The target is a DUF1902 domain-containing protein from Promicromonospora.

Target sequence: MTTYAVIAYQSEQRWTLHAVGVPGAIARAALLDDAESALRELLSRLTAEDADTIAIDLAPMPGPWGFD

Starting nanobody, numbered sequentially along the chain: EVQLVESGGGLVQPGGSLTLSCAASGFTSSIIVTAWYRQAPGKKRELVAGIFDDGDIFYMDSVKGRFTISRDNAKNSVYLQMNSLRAEDTAVYYCAALADVSNLRKLYWGQGTLVTVSS

A model of the two together, with the target as the first chain:
């Protein structure tokens, strides 16, 4: 099982997820769950791993959702 | 020592332009994303724009089309070109960098540079 750190942010009513350390591992969708699913499938193709062995650790960019 | 230093803030009239700079030093590994935040008096700090280590760029809706972020890797610096400035852009602008330092990934902050947009 490989865990990927993923940076998430929202613009123009779309989530963008960017996997750290994997060039081209970027997925976008209107719903966060859909973007995460798309990113998992993309990571599976880019790394040749089974998608069910991939873990995603979301790290949202600090923003209007709180202090910091 | 990890350090981010902002510069370029000042007083400008509405419709004017300014360029902010963020110089990074002391990072022992690659910076994952560099972003600009701003905080207006009495308001929460908000994300403005950012640039990832692979060159992917994003802007929040309020500044899209007016602000441009760029990076000079030779100088370890990130720039924010602000055009068509408005009174609501008045804020302290902070540079932030997400990076792994000593096996800890966290967001590092500069001390800020003040931008005032006023007649």
């Amino acid at each position: 099982m490989t865990t990927y750190a993923v940076i998430a942010y929202q613009s123009e009513q779309r989530w963008t997820l960017h996997a750290v350390g994997v060039p081209g591992a970027i997925a976008r969708a209107a719903l966060l769950d859909d973007a995460e699913s798309a990113l998992r499938e993309l990571l599976s193709r880019l790394t040749a791993e089974d998608a069910d062995t991939i873990a995603i650790d979301l790290a949202p960019m600090p923003g209007p959702w709180g202090f910091d | 020592e990890v350090q981010l230093v902002e510069s370029g803030g000042g007083l400008v009239q509405p419709g004017g332009s300014l360029t902010l700079s963020c110089a990074a030093s002391g990072f022992t590994s690659s910076i994952i994303v560099t972003a600009w935040y701003r905080q207006a008096p009495g308001k929460k700090r908000e994300l403005v724009a950012g640039i990832f280590d692979d060159g992917d760029i994003f802007y929040m809706d309020s500044v899209k089309g007016r602000f441009t972020i760029s990076r000079d890797n030779a100088k370890n610096s990130v720039y924010l070109q602000m055009n068509s400035l408005r009174a609501e852009d008045t804020a302290v602008y902070y540079c932030a960098a997400l990076a792994d330092v000593s096996n800890l990934r966290k967001l590092y902050w500069g001390q800020g540079t003040l931008v005032t947009v006023s007649s």

Every structure and binding outcome here was predicted by computer, and none was measured.

## Design 1: Phe52→Trp

With Phe52→Trp in CDR2, the nanobody was predicted to bind less strongly. The mutation enlarged an already bulky aromatic side chain, but neither version settled into a reliable position on the target, so contacts could not explain the drop. The starting nanobody remained the template, meaning the best design so far, on which the next was built.

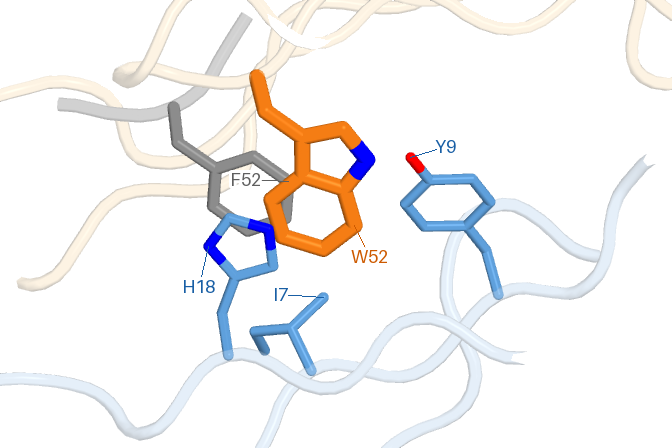
Phe52→Trp near target Ile7, Tyr9 and His18, with the old side chain gray, the new one orange and target residues blue. Only one of the repeated predictions is pictured each time, with dashes for its possible hydrogen bonds; the text counts only contacts that most of the models share.

## Design 2: Phe58→Met and Leu98→Tyr

When Phe58→Met in CDR2 and Leu98→Tyr in CDR3 went in together, the template was roughly matched in predicted binding. A defined complex did appear, with Met58 against the target's Tyr9 and Trp65, and Tyr98 against its Ile7. Those contacts brought no clear advantage, and neither mutation was kept.

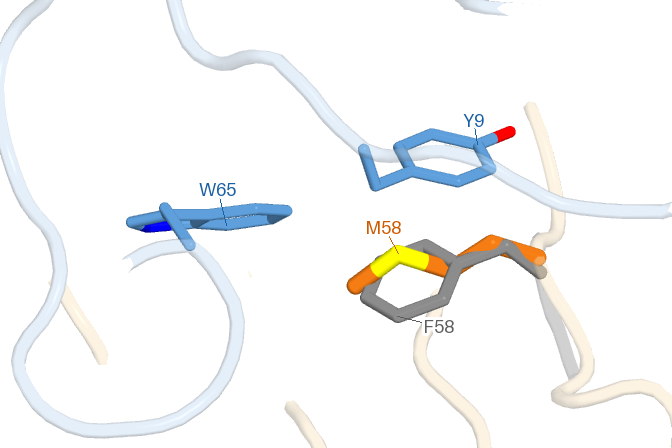
Phe58→Met beside target Tyr9 and Trp65.

## Design 3: Leu98→Ile

Next came Leu98→Ile, and modelled binding rose. Where the template had no dependable placement, this design docked with Ile98 against Ile7, on a strand of the target. Isoleucine is about as greasy as leucine but branches closer to the backbone, which may have steadied CDR3 or improved the fit. This became the template.

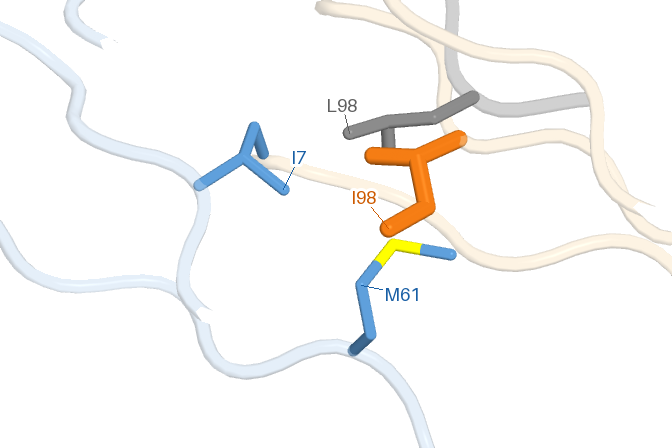
Leu98→Ile with target Ile7 and Met61.

## Design 4: Leu107→His

For Leu107→His in CDR3, the predicted consequence was a large gain in binding. Both side chains rested on Pro62 in a target loop, though a flat histidine ring may suit proline better. Elsewhere, the binder's Leu47 reached target Trp65 and its Leu104 met target Ala5 and Ala59, while its Arg105 gave up a salt bridge to target Asp57. The benefit may therefore have been spread across the interface. His107 joined Ile98 in the template.

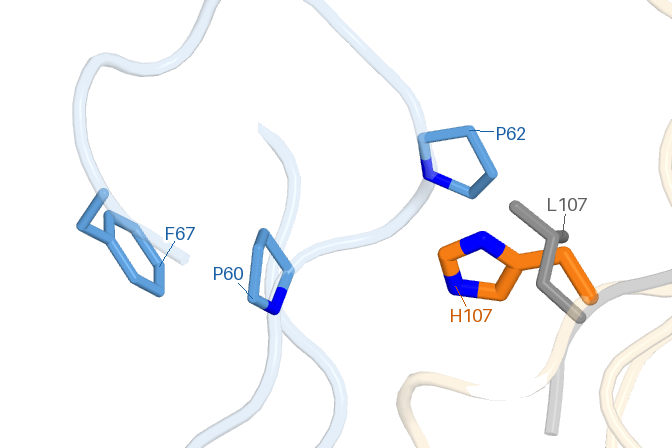
Leu107→His among target Pro60, Pro62 and Phe67.

## Design 5: Phe52→Thr and Arg105→Phe

Consider Phe52→Thr together with Arg105→Phe. Relative to the template, computed affinity was lowered. Phe52 had lain against target Ile7 and His18, whereas threonine only grazed Ile7. In CDR3, Arg105 had formed a salt bridge with target Asp68 and hydrogen bonds to the backbone of Leu58 and Asp68. Phenylalanine lay along the target's Ala5, Asp57, Leu58 and Ala59, but could supply none of those polar bonds. This design alone could not separate the two mutations, and it was set aside.

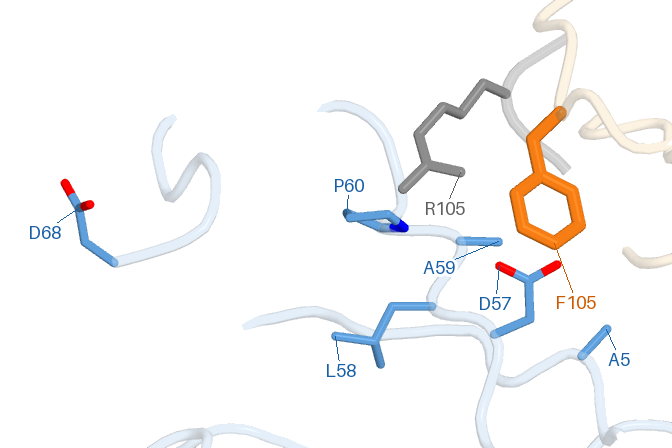
Arg105→Phe with target Ala5, Asp57, Leu58, Ala59 and Asp68.

## Design 6: Phe52→Thr

In the variant with only Phe52→Thr, predicted binding was about as strong as in the template. Threonine just brushed target His18, and the binder's Asp54 lost its hydrogen bond to that residue. In apparent compensation, Asp54 bonded to the backbone of target Gly21, and binder Val33 met target Ile7. The template stayed, but the comparison pointed to Arg105→Phe as the likely liability in design 5.

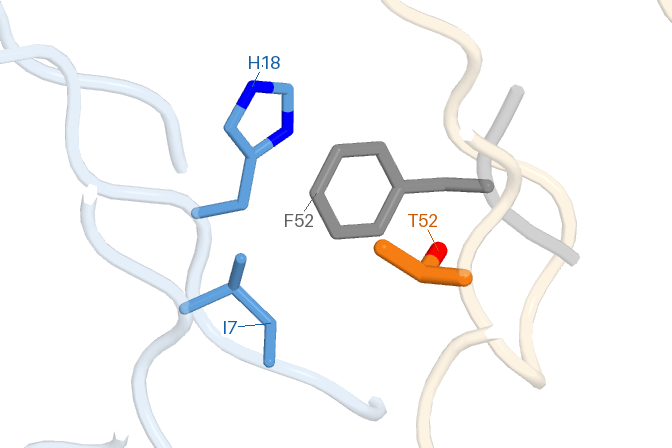
Phe52→Thr beside target Ile7 and His18.

## Design 7: Asp56→Tyr and Arg105→Phe

Given Asp56→Tyr in CDR2 and Arg105→Phe, the nanobody was expected to bind far less strongly. Tyr56 stayed against target His18 and Ile26, without aspartate's hydrogen bond to His18. Phe105 traded arginine's polar bonds for nonpolar contact with target Ala5, Ile7 and Ala59, while its neighbor Leu104 came away from the two alanines. Losing arginine was again a plausible cost, though tyrosine's share was unresolved. Neither mutation was kept.

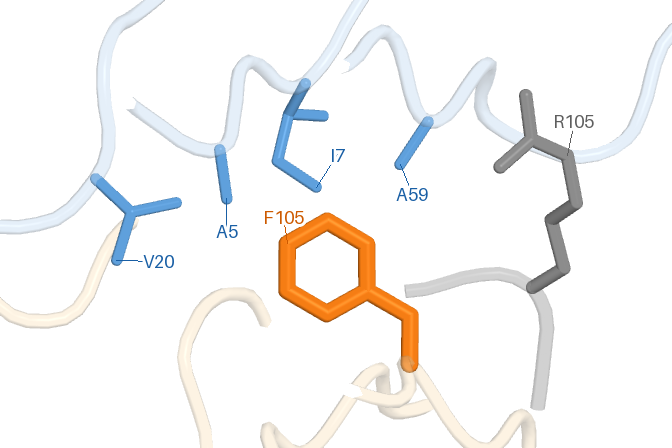
Arg105→Phe near target Ala5, Ile7, Val20 and Ala59, with the old binder laid onto the new pose.

## Design 8: Val33→Thr and Phe52→Ser

When Val33→Thr in CDR1 was paired with Phe52→Ser, the template remained by far the better predicted binder. Val33 had touched target Met61, and Phe52 had covered target Ile7 and His18. With small polar side chains at both positions, the nanobody could no longer be placed with confidence, perhaps because too much hydrophobic surface had gone at once.

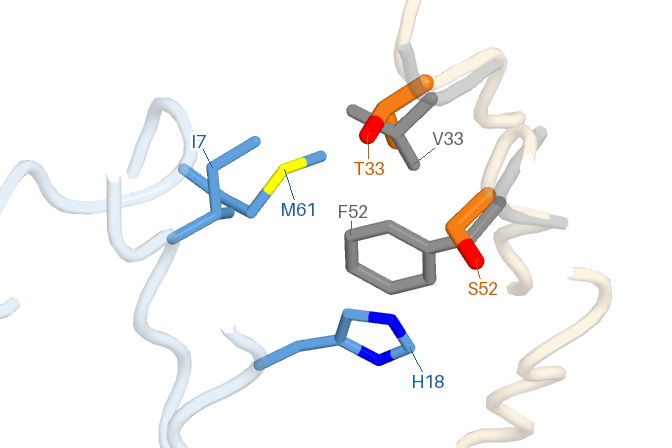
Val33→Thr and Phe52→Ser near target Ile7, His18 and Met61, with the variant laid onto the earlier design's pose.

## Design 9: Arg105→Lys and His107→Val

Arg105→Lys and His107→Val were tried together, and modelled binding dropped. Lysine preserved the positive charge but made no lasting contact with the target, suggesting that arginine's broad, hydrogen-bonding tip offered more than charge. Valine still touched target Pro62, though without a ring to lay against it. Either change could have contributed, and both were discarded.

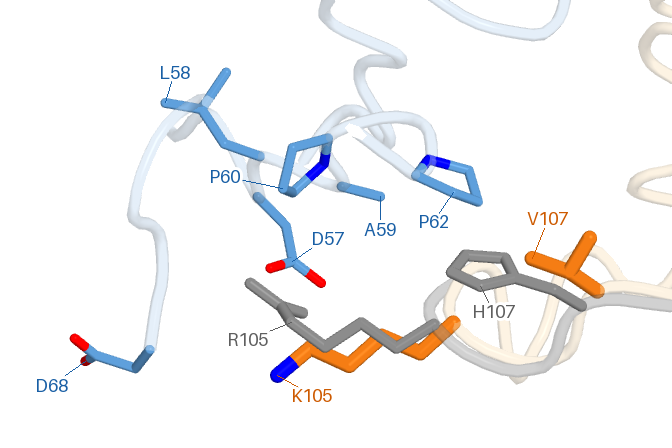
Arg105→Lys and His107→Val with target Asp57, Leu58, Ala59, Pro62 and Asp68.

## Design 10: Asp100→Asn

The computed consequence of Asp100→Asn in CDR3 was a large loss of binding. Notice that neither residue held a steady contact with the target. The changes lay elsewhere: binder Leu47, Asp56 and Leu104 left target Trp65, Ile26 and Ala5, respectively, while binder Ile98 gained target Met61 and Arg105 paired with target Asp57. Aspartate's charge may have supported the loop's shape, but the contacts gave no direct explanation. Asp100 stayed.

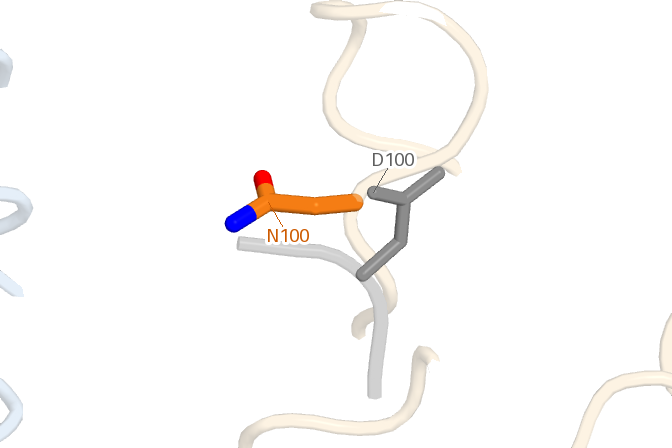
Asp100→Asn, with no target residue close enough to be drawn.

## Design 11: Asp54→Tyr and Arg105→Thr

Now take Asp54→Tyr in CDR2 with Arg105→Thr. Predicted affinity fell far below the template's. Asp54's hydrogen bond to target His18 gave way to a tyrosine leaning on target Gly21, and the short Thr105 kept none of arginine's hold on target Leu58, Ala59 and Asp68. Removing polar anchors from both loops probably explained the loss, and the template was unchanged.

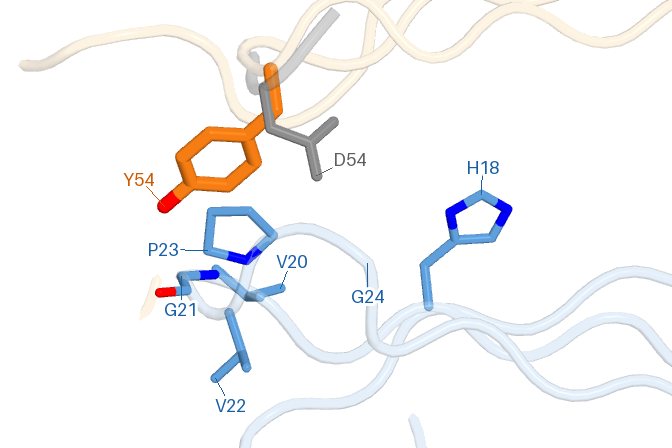
Asp54→Tyr beside target His18 and the stretch from Val20 to Gly24.

## Design 12: Phe52→Thr and Asp56→Tyr

In the variant combining Phe52→Thr and Asp56→Tyr, predicted binding was far stronger than in the template. Tyr56 kept aspartate's contact with target His18 and Ile26, reached Ile7, and hydrogen-bonded to Tyr9 instead of His18. Thr52 nestled against target Val20 as well as phenylalanine's former partners, Ile7 and His18. Around them, binder Val33 gained target Ile7 as Ile98 left it, and binder Leu47 moved from target Trp65 to Met61.

Recall that Thr52 alone had made little difference, so adding Tyr56 was decisive in this setting. The smaller threonine may have left room for the tyrosine ring to settle onto the target's strands. Both mutations entered the template.

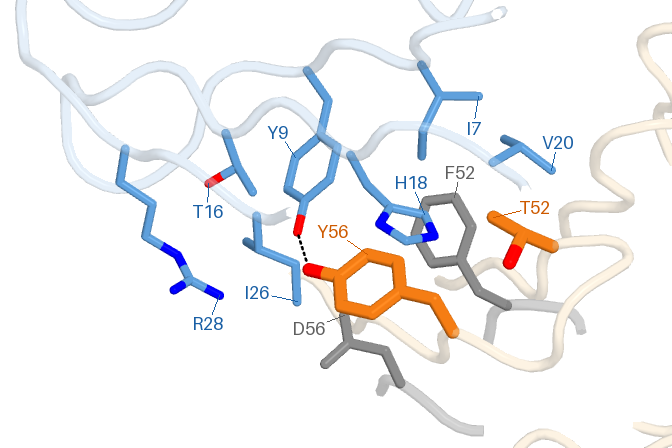
Asp56→Tyr and Phe52→Thr with target Ile7, Tyr9, His18, Val20 and Ile26.

## Design 13: Tyr56→Leu

With Tyr56→Leu, the nanobody was predicted to bind much less strongly. Leucine still touched target His18 and Ile26, but lost Ile7 and had no hydroxyl to offer Tyr9. The binder's Thr52 also came away from target Ile7 and His18. Hydrophobicity alone seemed insufficient here, and Tyr56 was retained.

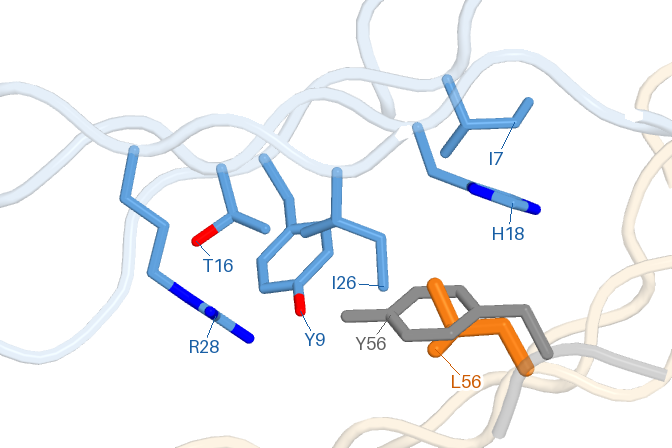
Tyr56→Leu among target Ile7, Tyr9, His18 and Ile26.

## Design 14: Asp54→Glu and His107→Asp

Once Asp54→Glu and His107→Asp were made, the template was left as much the better modelled binder. Asp54 had hydrogen-bonded to target His18 and the Gly21 backbone, and His107 had rested on target Pro62. The variant had no trustworthy docking position. A longer acid may have overshot its partners, or a negative charge may have sat poorly against proline, but the effects were not separated.

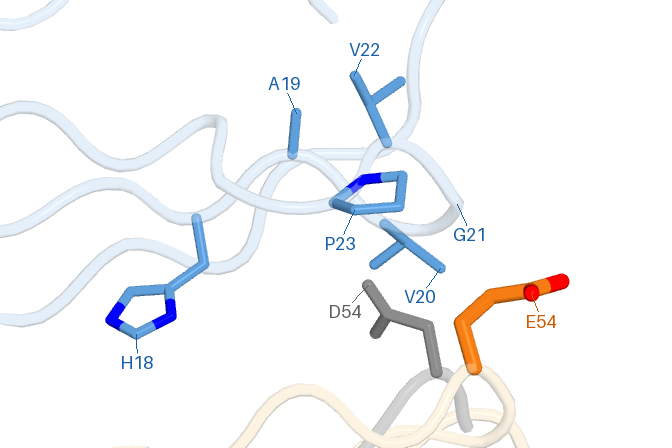
Asp54→Glu near the target stretch from His18 to Pro23.

## Design 15: His107→Phe

His107→Phe was tried next, and computed binding dropped. Phenylalanine lay on target Pro62 just as histidine had, so the contacts did not explain the difference. Since leucine had also fared worse here, histidine's compact, polar ring may have mattered more than greasiness. His107 stayed.

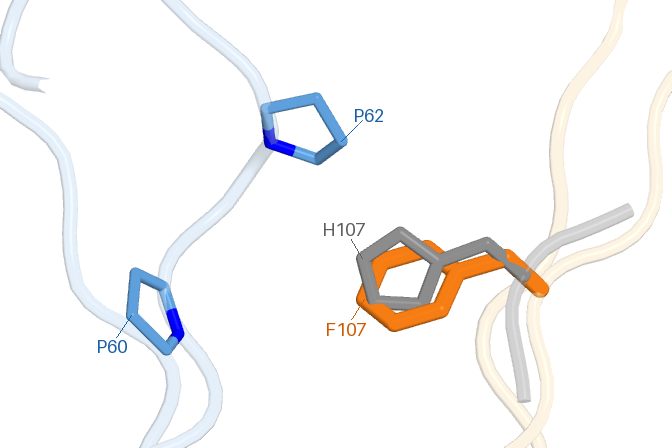
His107→Phe beside target Pro60 and Pro62.

## Design 16: Tyr56→Asn

For Tyr56→Asn, the predicted result was a large loss of binding. Asparagine gave up tyrosine's hold on target Ile7, Tyr9 and Ile26, and only skimmed His18, Ala19 and the stretch from Val22 to Gly24. Binder Thr52 lost target His18 and Val20, and binder Asp54 lost its hydrogen bond to His18. New contacts elsewhere did not compensate. As with leucine, removing the ring appeared to unsettle its CDR2 neighbors, and the mutation was dropped.

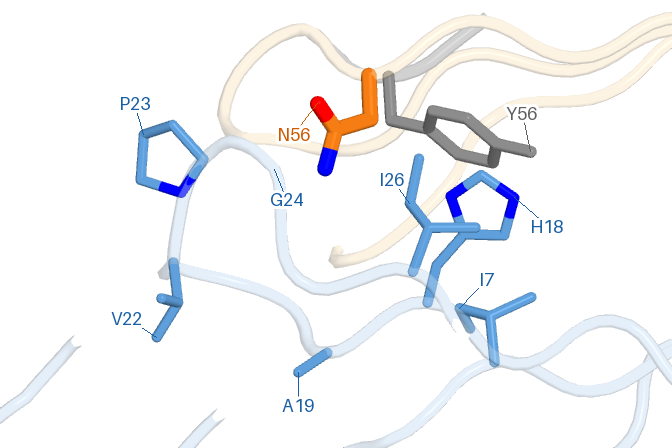
Tyr56→Asn with target Ile7, His18, Ala19, Val22, Pro23, Gly24 and Ile26.

## Design 17: Phe58→Tyr

Consider Phe58→Tyr, which added just a hydroxyl. Modelled affinity was sharply lowered. The ring kept target Ile7 and Tyr9 but lost Met61, and the whole nanobody shifted. Despite some new contacts, its Val33 and Leu47 also left Met61, and its Tyr37 lost a hydrogen bond to the backbone of target Pro62. The hydroxyl was probably hard to accommodate in the hydrophobic cluster around Met61. Phe58 stayed.

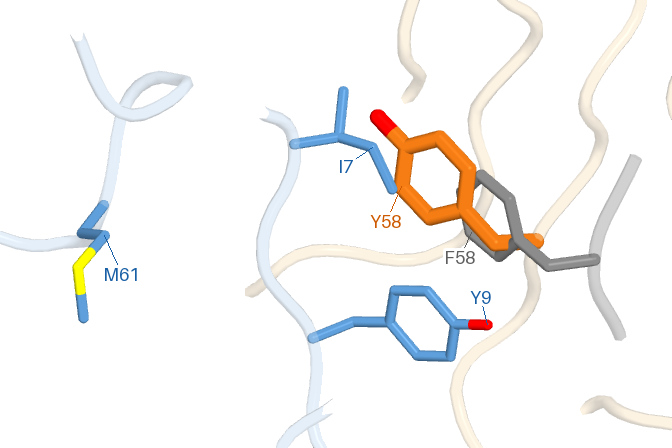
Phe58→Tyr with target Ile7, Tyr9 and Met61.

## Design 18: Val33→Leu and Thr52→Phe

In the variant with Val33→Leu and Thr52→Phe, computed binding was far weaker than in the template. Leu33 kept valine's partners, target Ile7 and Met61, while Phe52 touched target Ile7 and His18 but not Val20. The nanobody moved, and its Asp54 lost target Val20 and the bond to the Gly21 backbone. Two larger side chains may have crowded the area around Ile7, though neither could be blamed alone. The template stood.

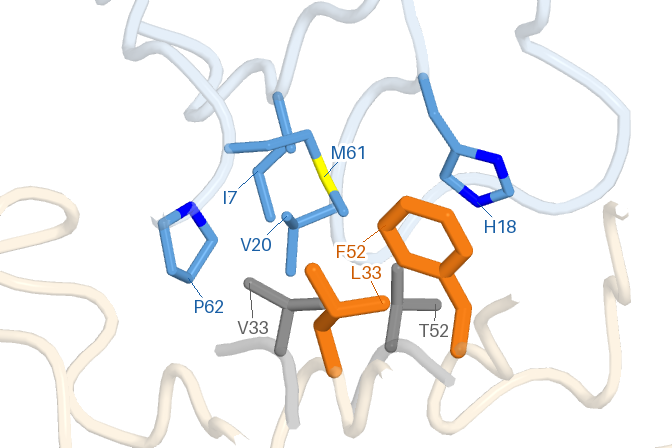
Thr52→Phe and Val33→Leu with target Ile7, His18, Val20 and Met61.

## Design 19: Thr52→Asn

With Thr52→Asn, the nanobody was expected to bind far less strongly. Threonine had fitted against target Ile7, His18 and Val20, whereas asparagine yielded no reliable complex to inspect. It is similar in size but more polar, and lacks the branched shape and methyl group that probably suited this partly hydrophobic spot. Thr52 was retained.

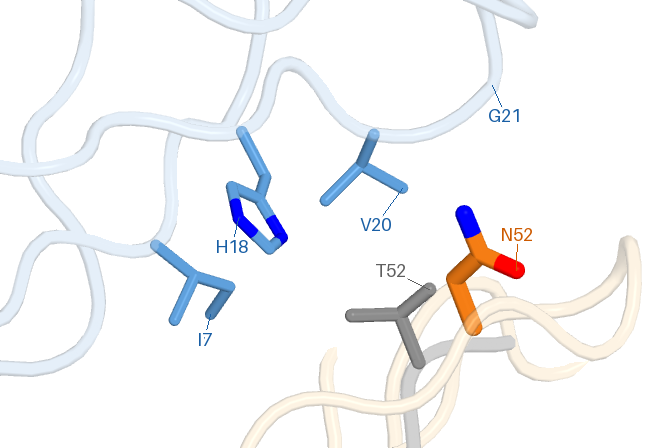
Thr52→Asn near target Ile7, His18, Val20 and Gly21.

## What this target wants from a binder

The best design overall was design 12, carrying Phe52→Thr, Asp56→Tyr, Leu98→Ile and Leu107→His. It was predicted to bind far better than the starting nanobody, with a confidently modelled interface.

Final sequence: EVQLVESGGGLVQPGGSLTLSCAASGFTSSIIVTAWYRQAPGKKRELVAGITDDGYIFYMDSVKGRFTISRDNAKNSVYLQMNSLRAEDTAVYYCAAIADVSNLRKHYWGQGTLVTVSS

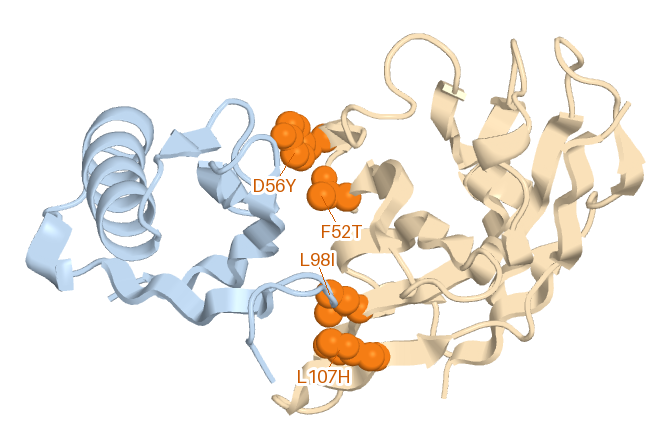
The whole final complex, with the target pale blue, the binder pale orange and side chains that differ from the start as orange spheres.

Against the target strands bearing Ile7, Tyr9, His18 and Ile26, the predictions favored a closely fitted CDR2. That meant tyrosine at 56, offering both a ring and a hydrogen bond, beside a small, branched threonine at 52. A short acid at 54 bonded to target His18 and Gly21, although its replacements were tested only alongside other mutations.

Around target Met61, the predictions favored nonpolar binder side chains: Val33, Leu47, Phe58 and Ile98. Target Pro62 was met by rings, from the binder's His107 and its framework residues Tyr37 and Trp109. Arginine was preferred at binder position 105, where it ended up bonding to target Asp57 and the Leu58 backbone, and every design that replaced it fared worse.

The predictions argued against leucine or asparagine at 56, asparagine at 52, an added hydroxyl at 58, a purely hydrophobic residue at 107, and enlarging 33 and 52 together. They also favored keeping Asp100, which mattered to modelled binding even without a steady contact of its own.